Biochemist: How does an antibody grip a site that mixes charged side chains, nonpolar patches and exposed backbone, when every polar group it buries must give up water? The target is a helix-turn-helix DNA binding domain protein from Wizardvirus.

Its sequence is: MTAVKASDVMDLPEVATAVGWTIQSARVMYSRSRWNRDAGTPGRADLPPPLRTVSGRYPIWARADIEAWMTRRTKRSEHQPHE

The starting antibody Fv is: VH: EVQLVESGGGLVQPGGSLRLSCAASGFFLLFQTTNWVRQAPGKGLEWVGEIRSKLRGGTTHYAESVKGRFTISRDDSKNSLYLQMNSLKTEDTAVYYCARDYPSLPGDPGVEMEKPPWGQGTTVTVSS VL: DIVMTQTPLSLSVTPGQPASISCKSSQSLLSSDGDTLLNWVLQKPGQSPQRLIYEVSNRYSGVPDRFSGSGSGTDFTLKISRVEAEDVGVYYCMQSLKLRTFGQGTKLEIK

This is the structural model for those sequences.
Amino acid sequence: MTAVKASDVMDLPEVATAVGWTIQSARVMYSRSRWNRDAGTPGRADLPPPLRTVSGRYPIWARADIEAWMTRRTKRSEHQPHE
Amino acid sequence: EVQLVESGGGLVQPGGSLRLSCAASGFFLLFQTTNWVRQAPGKGLEWVGEIRSKLRGGTTHYAESVKGRFTISRDDSKNSLYLQMNSLKTEDTAVYYCARDYPSLPGDPGVEMEKPPWGQGTTVTVSS
Amino acid sequence: DIVMTQTPLSLSVTPGQPASISCKSSQSLLSSDGDTLLNWVLQKPGQSPQRLIYEVSNRYSGVPDRFSGSGSGTDFTLKISRVEAEDVGVYYCMQSLKLRTFGQGTKLEIK
């Protein structure tokens, strides 16, 4: 078993880069996702809960959670490479 | 900084082989569909093939003009993409680019998308 | 295979004047999700290609609003409301419904 590496987690800039968002858009989406979760009304498109928030401000996600989130969001047409 | 850098181009005789590399930095290729696109001298852009993200099975697809001769692969440990070109023809002479793609994501009104990155290209010349 | 046909192949425009580029596909680019997968790409002289527009009309970050895309089904148009010197280059449409196919390109020059 290898130790957990930095590549096993993602910060918000890395999430933005993975989905092609500007960082400004990623911040808005994170704030909305957090607000919806705190209100008990999570949206289908919202970012998943982070593993933790470093220094109370900087969310860190498990890479696997972001991968699952991206898979859930990918449109059906992109899952069908032909026809 | 998000970057793609191609290398491995050169001069090769018809029937020969060459392997191109595309190194990614600032993001992980494993999570991205990445394309090879080429441009013959004085000509337009031609899509060569893709390797899909691991999330979508890591499958490869090719243009008919290269199918059976070219193979795309990905090395996660080096965050690099490869184009193996066999049985090269003079019409394969081109600048070869690697280019990242993004998945289409529903329900994102007001989200601003960054331009997907392209490499600077590497030149392949196939001639006697 | 989806064939993409651009007209004109060359365009010479006075600075400040509009430009219009047509792209036609051999079959509809409408996906099962309801999106139309038509893209525009620009290659400036001596540079790598760059994406301008996705899904017919959506500009990527940093693309000026003088660029606009429109169309549906098989007929698409890229318009530049006021051409500037920095707009010179070759413009390609590209379908992404079934793999990818580029049009032949339209070379935009300033006269």
């Amino acid at each position: 078993m290898t130790a957990v590496k930095a590549s096993d987690v993602m910060d918000l800039p890395e999430v933005a880069t993975a989905v092609g968002w500007t960082i400004q858009s990623a911040r808005v989406m994170y704030s909305r996702s957090r607000w919806n979760r705190d209100a008990g009304t999570p949206g289908r498109a919202d970012l998943p809960p982070p593993l933790r928030t470093v220094s109370g401000r900087y969310p860190i996600w498990a890479r696997a959670d972001i991968e699952a989130w991206m898979t859930r969001r990918t449109k059906r047409s992109e899952h069908q490479p032909h026809e | 900084e998000v970057q793609l850098v191609e290398s491995g181009g050169g001069l090769v005789q018809p029937g020969g082989s060459l392997r191109l590399s595309c190194a990614a930095s600032g993001f992980f290729l494993l999570f991205q569909t990445t394309n090879w696109v080429r441009q013959a001298p004085g000509k337009g852009l031609e899509w060569v093939g893709e390797i899909r993200s691991k999330l979508r099975g890591g499958t490869t697809h090719y243009a008919e003009s290269v199918k059976g001769r070219f193979t795309i692969s990905r090395d996660d440990s080096k965050n690099s993409l490869y184009l193996q070109m066999n049985s090269l023809k003079t019409e394969d002479t081109a600048v070869y680019y690697c280019a990242r793609d993004y998945p289409s994501l529903p329900g994102d009104p007001g989200v601003e998308m960054e331009k997907p990155p392209w490499g600077q290209g590497t030149t392949v010349t196939v001639s006697s | 295979d989806i064939v993409m046909t651009q007209t004109p192949l060359s365009l010479s425009v006075t600075p400040g004047q509009p430009a219009s580029i047509s792209c036609k596909s051999s079959q509809s680019l409408l996906s099962s999700d309801g999106d139309t997968l038509l893209n525009w790409v620009l290659q400036k002289p001596g540079q790598s290609p760059q994406r301008l527009i996705y899904e017919v009309s959506n500009r990527y970050s940093g693309v000026p609003d003088r660029f606009s895309g429109s169309g549906s089904g098989t007929d698409f148009t890229l318009k530049i409301s006021r051409v500037e010197a920095e707009d010179v280059g070759v413009y390609y449409c590209m379908q992404s419904l079934k793999l990818r196919t580029f049009g032949q390109g339209t070379k935009l020059e300033i006269k």

Structural biologist: It has to offer those groups new partners. Every structure and binding effect we discuss is predicted by computation, not measured. Numbering is sequential along each chain, and each round is compared with the baseline, the best design so far.

Biochemist: Round one makes VH Gln32Ile and VH Tyr102Ser. What happens?

Structural biologist: Gln32 hydrogen-bonds to the backbone of target Ala18, and Tyr102 lies against target Val19 and Gly20. The pair ranks lower. Isoleucine still touches Ala18, but serine makes no lasting contact. Losing the aromatic ring probably hurts, although VH Pro103 now meets Val19.

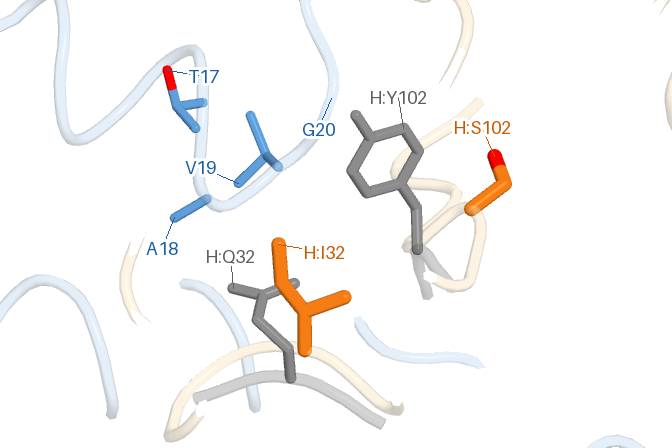
VH Tyr102Ser and Gln32Ile beside target Ala18, Val19 and Gly20, with old side chains gray, new ones orange and target residues blue. Dashes in these pictures mark polar contacts in a single prediction; the text goes by what most predictions agree on, which may be fewer bonds.

Biochemist: What about VH Glu114His with VL Asp33Thr?

Structural biologist: Glu114 pairs backbones with target Gly20 and touches Thr22. Asp33 contacts target Lys75 and hydrogen-bonds to Arg76 and Ser77. The predicted loss is large. No reliable binding arrangement emerges, so contacts cannot tell us which mutation is responsible.

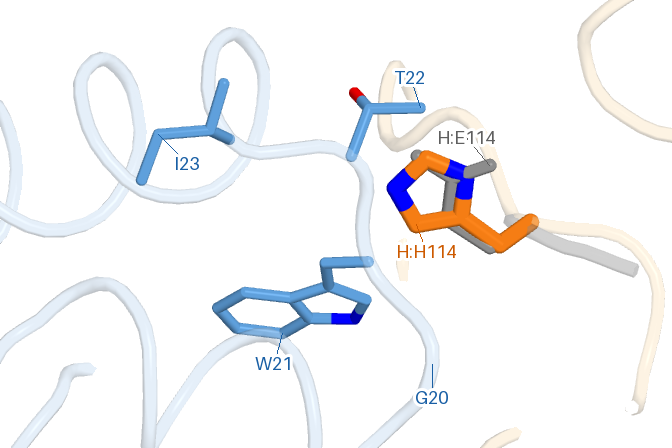
VH Glu114His near target Gly20, Trp21 and Thr22.

Biochemist: And VH Arg52Lys with VL Ser31Thr?

Structural biologist: Arg52 grazes target Glu78, Gln80 and Pro81, while Ser31 skims target Ser77. The ranking is essentially unchanged, and the baseline stays. Lysine brushes target Glu78 and His82, and threonine settles against Ser77. Such conservative swaps at marginal contacts probably alter little.

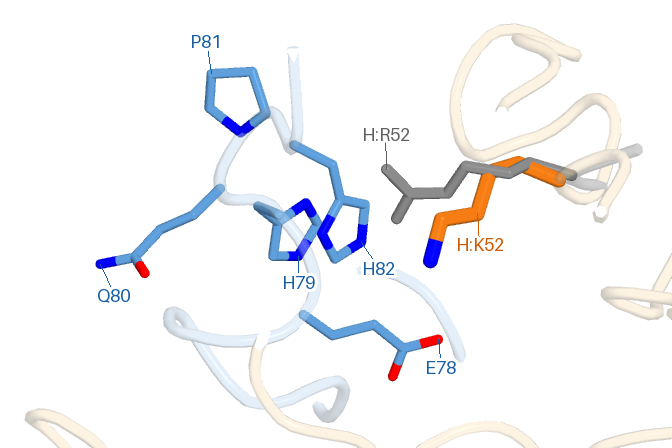
VH Arg52Lys near target Glu78, Pro81 and His82.

Biochemist: Round four combines VH Arg52Tyr and VH Ser104Asn.

Structural biologist: Arg52 has those same light contacts, and the Ser104 backbone hydrogen-bonds to target Lys75 and Glu78. This ranks about level and is not kept. Tyrosine meets target His79 and bonds to the Gln80 backbone. Asparagine preserves both of serine's bonds, presumably because they need no particular side chain.

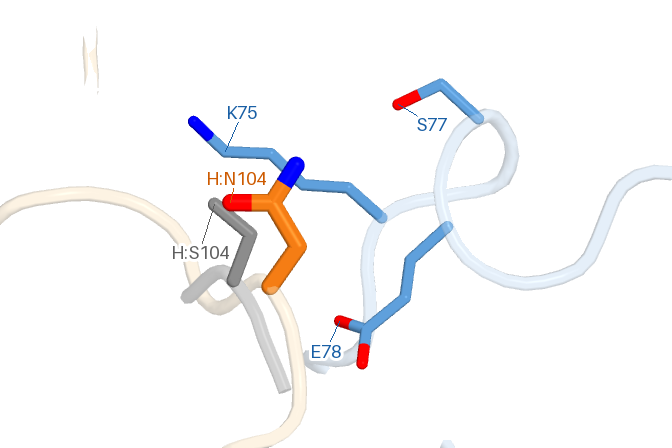
VH Ser104Asn with target Lys75, Ser77 and Glu78.

Biochemist: How do VH Arg56Tyr and VH Val111Met fare?

Structural biologist: Arg56 just reaches target Glu78 and His79, while Val111 nestles against target Trp21 and Met29. The variant ranks far lower, with no dependable placement on the target. Methionine may be too long for valine's spot, but the two effects are not separated.

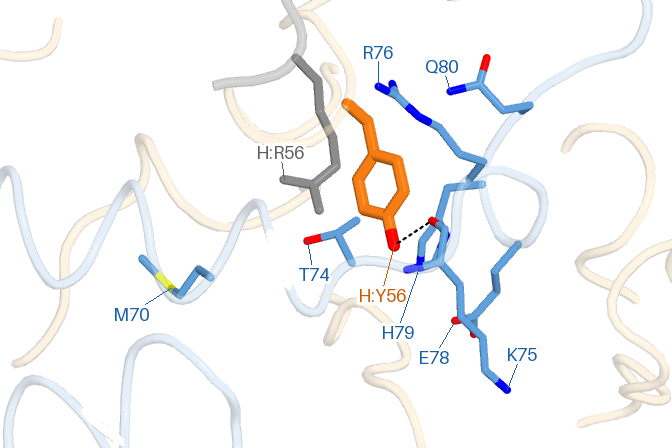
VH Arg56Tyr near target Thr74, Glu78 and His79.

Biochemist: Next are VH Arg52Asn and VL Asp35Leu.

Structural biologist: Arg52 is peripheral, whereas Asp35 forms a salt bridge with target Lys75. The result is a predicted loss. Neither replacement holds a contact, and VH residues 104 to 106 lose some packing. Leucine cannot balance lysine's positive charge, which is the likely cost.

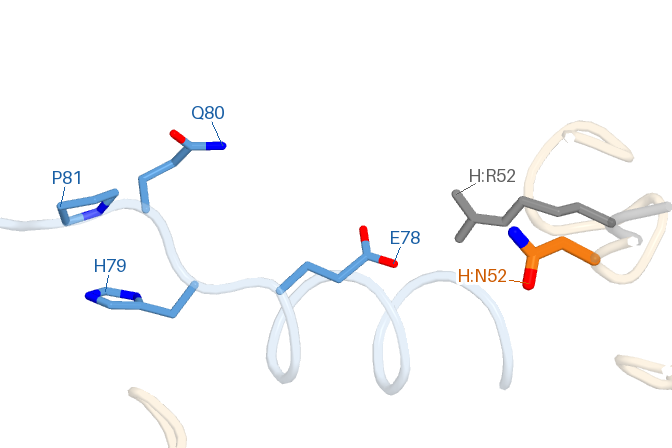
VH Arg52Asn near target Glu78, Gln80 and Pro81.

Biochemist: What comes of VH Asp108Tyr with VH Glu112Gln?

Structural biologist: Asp108 makes a salt bridge with target Arg73, and the Glu112 backbone bonds to target Thr22 and Ser25. This is a predicted gain, and both mutations enter the baseline. Tyrosine gives up the bridge to lie against target Met29 and Arg32 and hydrogen-bond to Asp46. Glutamine keeps glutamate's contacts. The ring's packing looks helpful, though removing negative charge could contribute too.

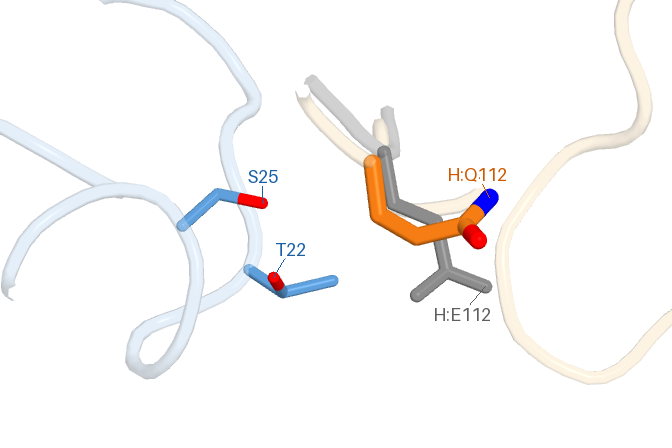
VH Glu112Gln with target Thr22 and Ser25.

Biochemist: Round eight brings VH Leu55Tyr and VL Glu55Arg.

Structural biologist: In this baseline, the leucine skims target Glu67, Met70 and Thr71, and the glutamate only grazes target Lys75. The design ranks lower. Tyrosine rests on Met70 and VH Lys54 gains a salt bridge to Glu67, but arginine finds no partner. A positive charge near Lys75 may outweigh those additions.

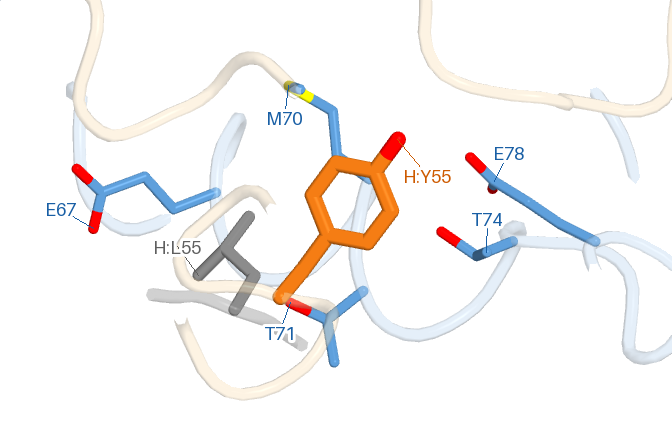
VH Leu55Tyr near target Glu67, Met70 and Thr71.

Biochemist: What about VH Gln112Glu with VH Met113Gly?

Structural biologist: Gln112 holds target Thr22 and Ser25 through its backbone, and Met113 covers target Gly20. A large predicted loss follows, and the complex cannot be modelled with confidence. Glycine removes a side chain and adds flexibility, which could unsettle the backbone bonds on either side.

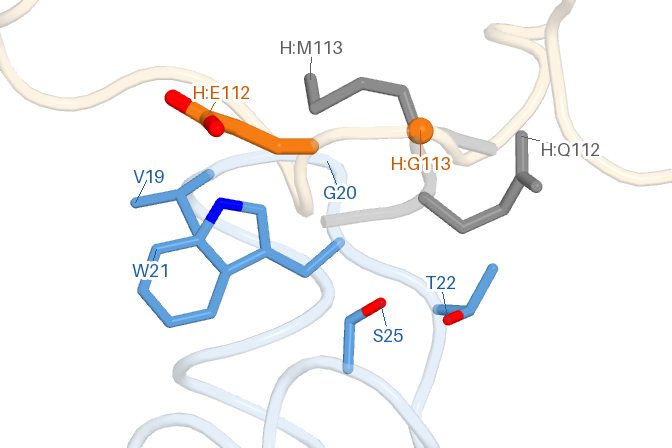
VH Gln112Glu and Met113Gly, overlaid on the baseline pose, near target Gly20, Thr22 and Ser25.

Biochemist: And VH Gln112Glu with VH Gln32His instead?

Structural biologist: Gln112 starts as before, and Gln32 bonds to the target Ala18 backbone. This pair ranks lower. Histidine touches Ala18 without bonding, glutamate retains glutamine's contacts, and VL Asp33 loses its packing against target Arg76. Either the ring's bulk or the restored charge could be responsible.

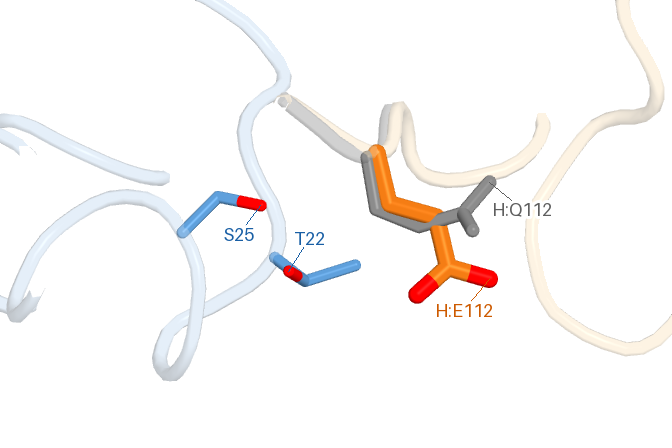
VH Gln112Glu with target Thr22 and Ser25.

Biochemist: Round eleven tries VH Arg56Trp and VH Leu105Arg.

Structural biologist: Arg56 now hydrogen-bonds to target Thr74, and Leu105 sits among target Val19, Arg73 and Thr74. The prediction is a loss. Tryptophan spreads across target Thr74, Glu78 and His79, but the new arginine hardly engages, and VH Ser104 loses its backbone bond to target Lys75. A cation probably suits leucine's niche beside Arg73 poorly.

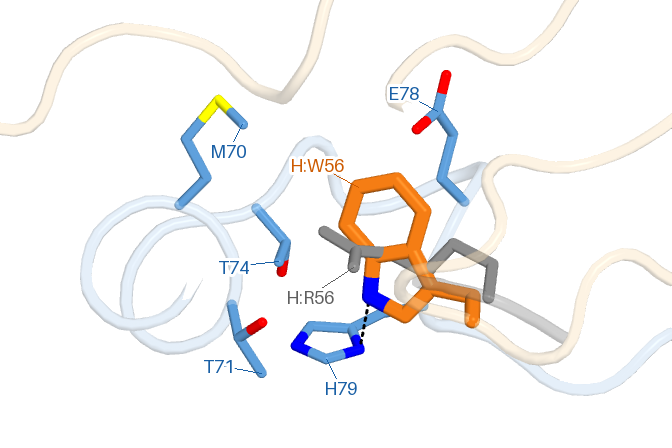
VH Arg56Trp near target Thr74, Glu78 and His79.

Biochemist: How about VH Met113Asp and VH Glu114Gln?

Structural biologist: Both original residues engage target Gly20, one by packing and the other by backbone bonding. The variant ranks far lower, and its position on the target is uncertain. Glutamine could in principle keep a backbone bond, so I suspect the exchange of nonpolar methionine for a charge.

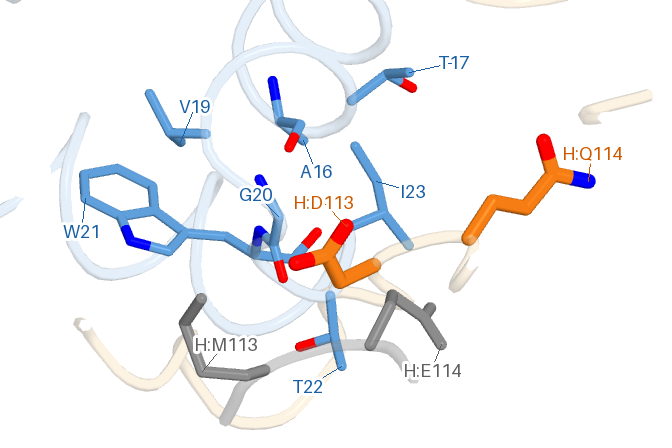
VH Met113Asp and Glu114Gln, overlaid on the baseline pose, near target Val19, Gly20 and Thr22.

Biochemist: What do VH Arg56Tyr and VH Tyr108Arg do?

Structural biologist: Arg56 holds target Thr74, while Tyr108 contacts target Met29, Arg32 and Asp46. Together they give a predicted loss. The new arginine drops the Asp46 bond and approaches Arg32, which may repel it. Tyr56 bonds to Thr74 and reaches target Glu78 and His79, suggesting that Val111Met is the greater problem in round five.

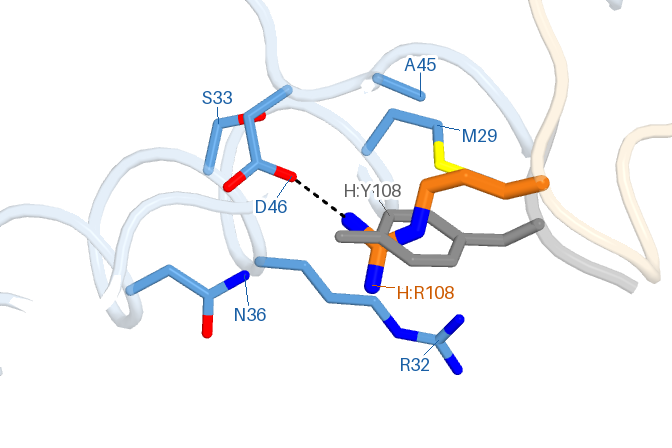
VH Tyr108Arg near target Met29, Arg32 and Asp46.

Biochemist: And VH Gly107Arg alongside VH Tyr108Arg?

Structural biologist: Gly107 has no consistent contact, and Tyr108 has those just described. The combination ranks lower. Arg107 merely brushes target Lys75, while Arg108 touches target Met29 and bonds to the Ala45 backbone. Two added cations near basic target residues seem a poor trade for the ring.

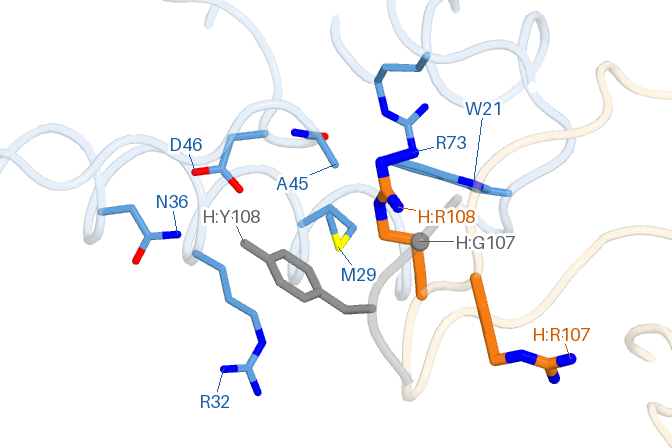
VH Gly107Arg and Tyr108Arg near target Met29, Arg32, Ala45 and Arg73.

Biochemist: Round fifteen pairs VH Arg56Asn with VL Asp35Gln.

Structural biologist: Arg56 bonds to target Thr74, and Asp35 pairs with target Lys75. Here the predicted loss is large. Asparagine hydrogen-bonds to target Glu78, but glutamine makes no stable contact, and VL Asp33 also slips off Lys75. As in round six, the missing carboxylate is a likely cause.

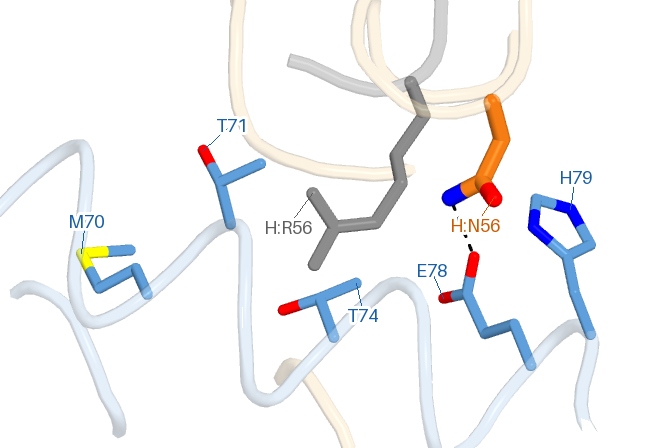
VH Arg56Asn near target Thr74, Glu78 and His79.

Biochemist: What happens with VH Phe31Tyr and VH Arg56Ile?

Structural biologist: Phe31 rests against target Glu67, and Arg56 against target Thr74. The design ranks higher, so both mutations carry forward. Tyrosine hydrogen-bonds to target Arg63 and Glu67 and touches Met70, while isoleucine covers target Thr74, Glu78 and His79. VH Phe28 shifts from Arg63 to target Val4 and Ala6, and VH Ser77 pairs backbones with Val4. The added hydroxyl and the nonpolar packing may both help.

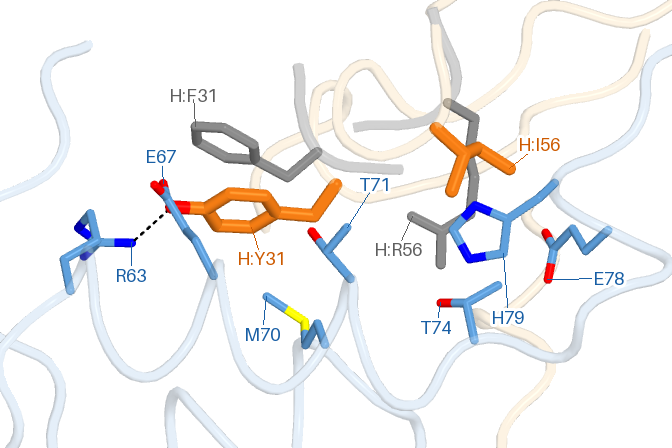
VH Phe31Tyr and Arg56Ile near target Arg63, Glu67, Thr74 and His79.

Biochemist: Then VH Leu55Arg with VL Lys98His?

Structural biologist: Leu55 now lies against target Glu67 and Met70, and Lys98 grazes target His82 and Glu83. The ranking hardly moves, so the baseline stands. Arginine gains a salt bridge to target Glu78 and a bond to Thr74, and histidine meets His82. However, VH Tyr31 loses both hydrogen bonds, perhaps cancelling the benefit.

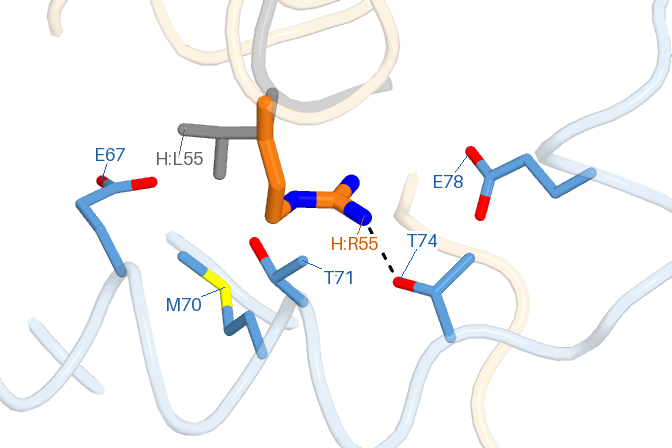
VH Leu55Arg near target Met70, Thr74 and Glu78.

Biochemist: And VH Gln32Ser with VL Lys98Gln?

Structural biologist: Gln32 bonds to the target Ala18 backbone, and Lys98 lightly touches target His82 and Glu83. The pair brings a predicted gain and is kept. Serine has no lasting contact and the new glutamine only skims Glu83, so the contacts do not explain it. Evidently the Gln32 bond is dispensable here.

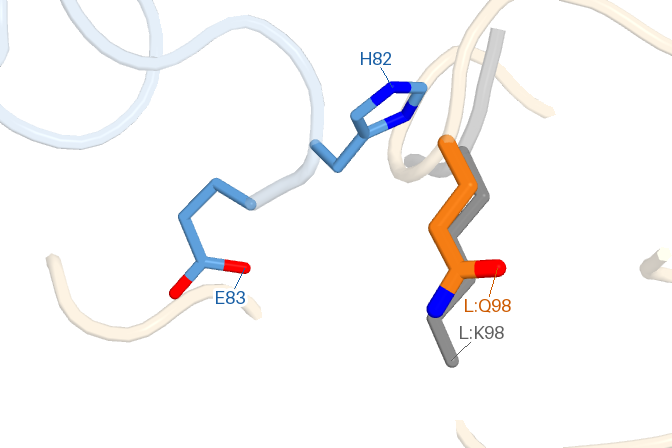
VL Lys98Gln with target His82 and Glu83.

Biochemist: Which design is best overall?

Structural biologist: That one, which ranks far higher than the start. It carries VH Phe31Tyr, Gln32Ser, Arg56Ile, Asp108Tyr and Glu112Gln, plus VL Lys98Gln.

Its sequence is: VH: EVQLVESGGGLVQPGGSLRLSCAASGFFLLYSTTNWVRQAPGKGLEWVGEIRSKLIGGTTHYAESVKGRFTISRDDSKNSLYLQMNSLKTEDTAVYYCARDYPSLPGYPGVQMEKPPWGQGTTVTVSS VL: DIVMTQTPLSLSVTPGQPASISCKSSQSLLSSDGDTLLNWVLQKPGQSPQRLIYEVSNRYSGVPDRFSGSGSGTDFTLKISRVEAEDVGVYYCMQSLQLRTFGQGTKLEIK

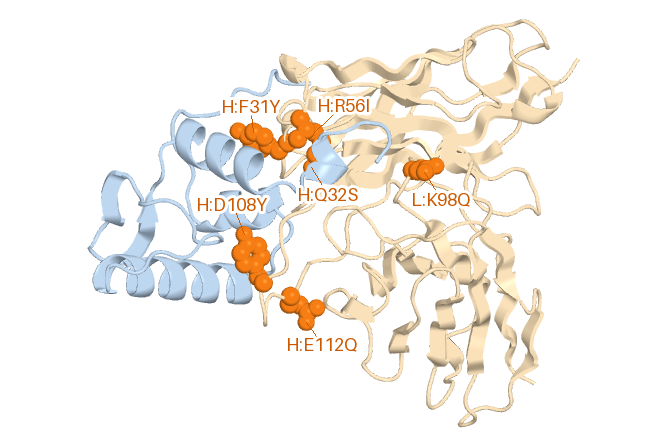
The whole final complex, with the target pale blue, the binder pale orange and side chains that differ from the start as orange spheres.

Biochemist: So what does this target want from a binder?

Structural biologist: Mutations come in pairs here, so individual preferences are inferences. The predictions favor a VH CDR3 loop anchored through its backbone, with positions 104, 112 and 114 bonding to target Lys75, Thr22 and Gly20, respectively. Around those bonds they favor aromatic or nonpolar side chains: VH Tyr102, Leu105 and Met113 over target Val19 and Gly20, and VH Tyr108 and Val111 against target Trp21 and Met29, where both lie in the final model.

They also favor a hydrogen-bonding aromatic at VH 31 for target Arg63 and Glu67, isoleucine at VH 56, a small residue at VH 32, and neutral glutamines at VH 112 and VL 98. Target Lys75 is best met by acids, namely VL Asp33, Asp35 and Glu55. The predictions argue against removing those acids, putting arginine at VH 105 or 108, lengthening VH Val111, or trading VH Met113 for glycine or aspartate.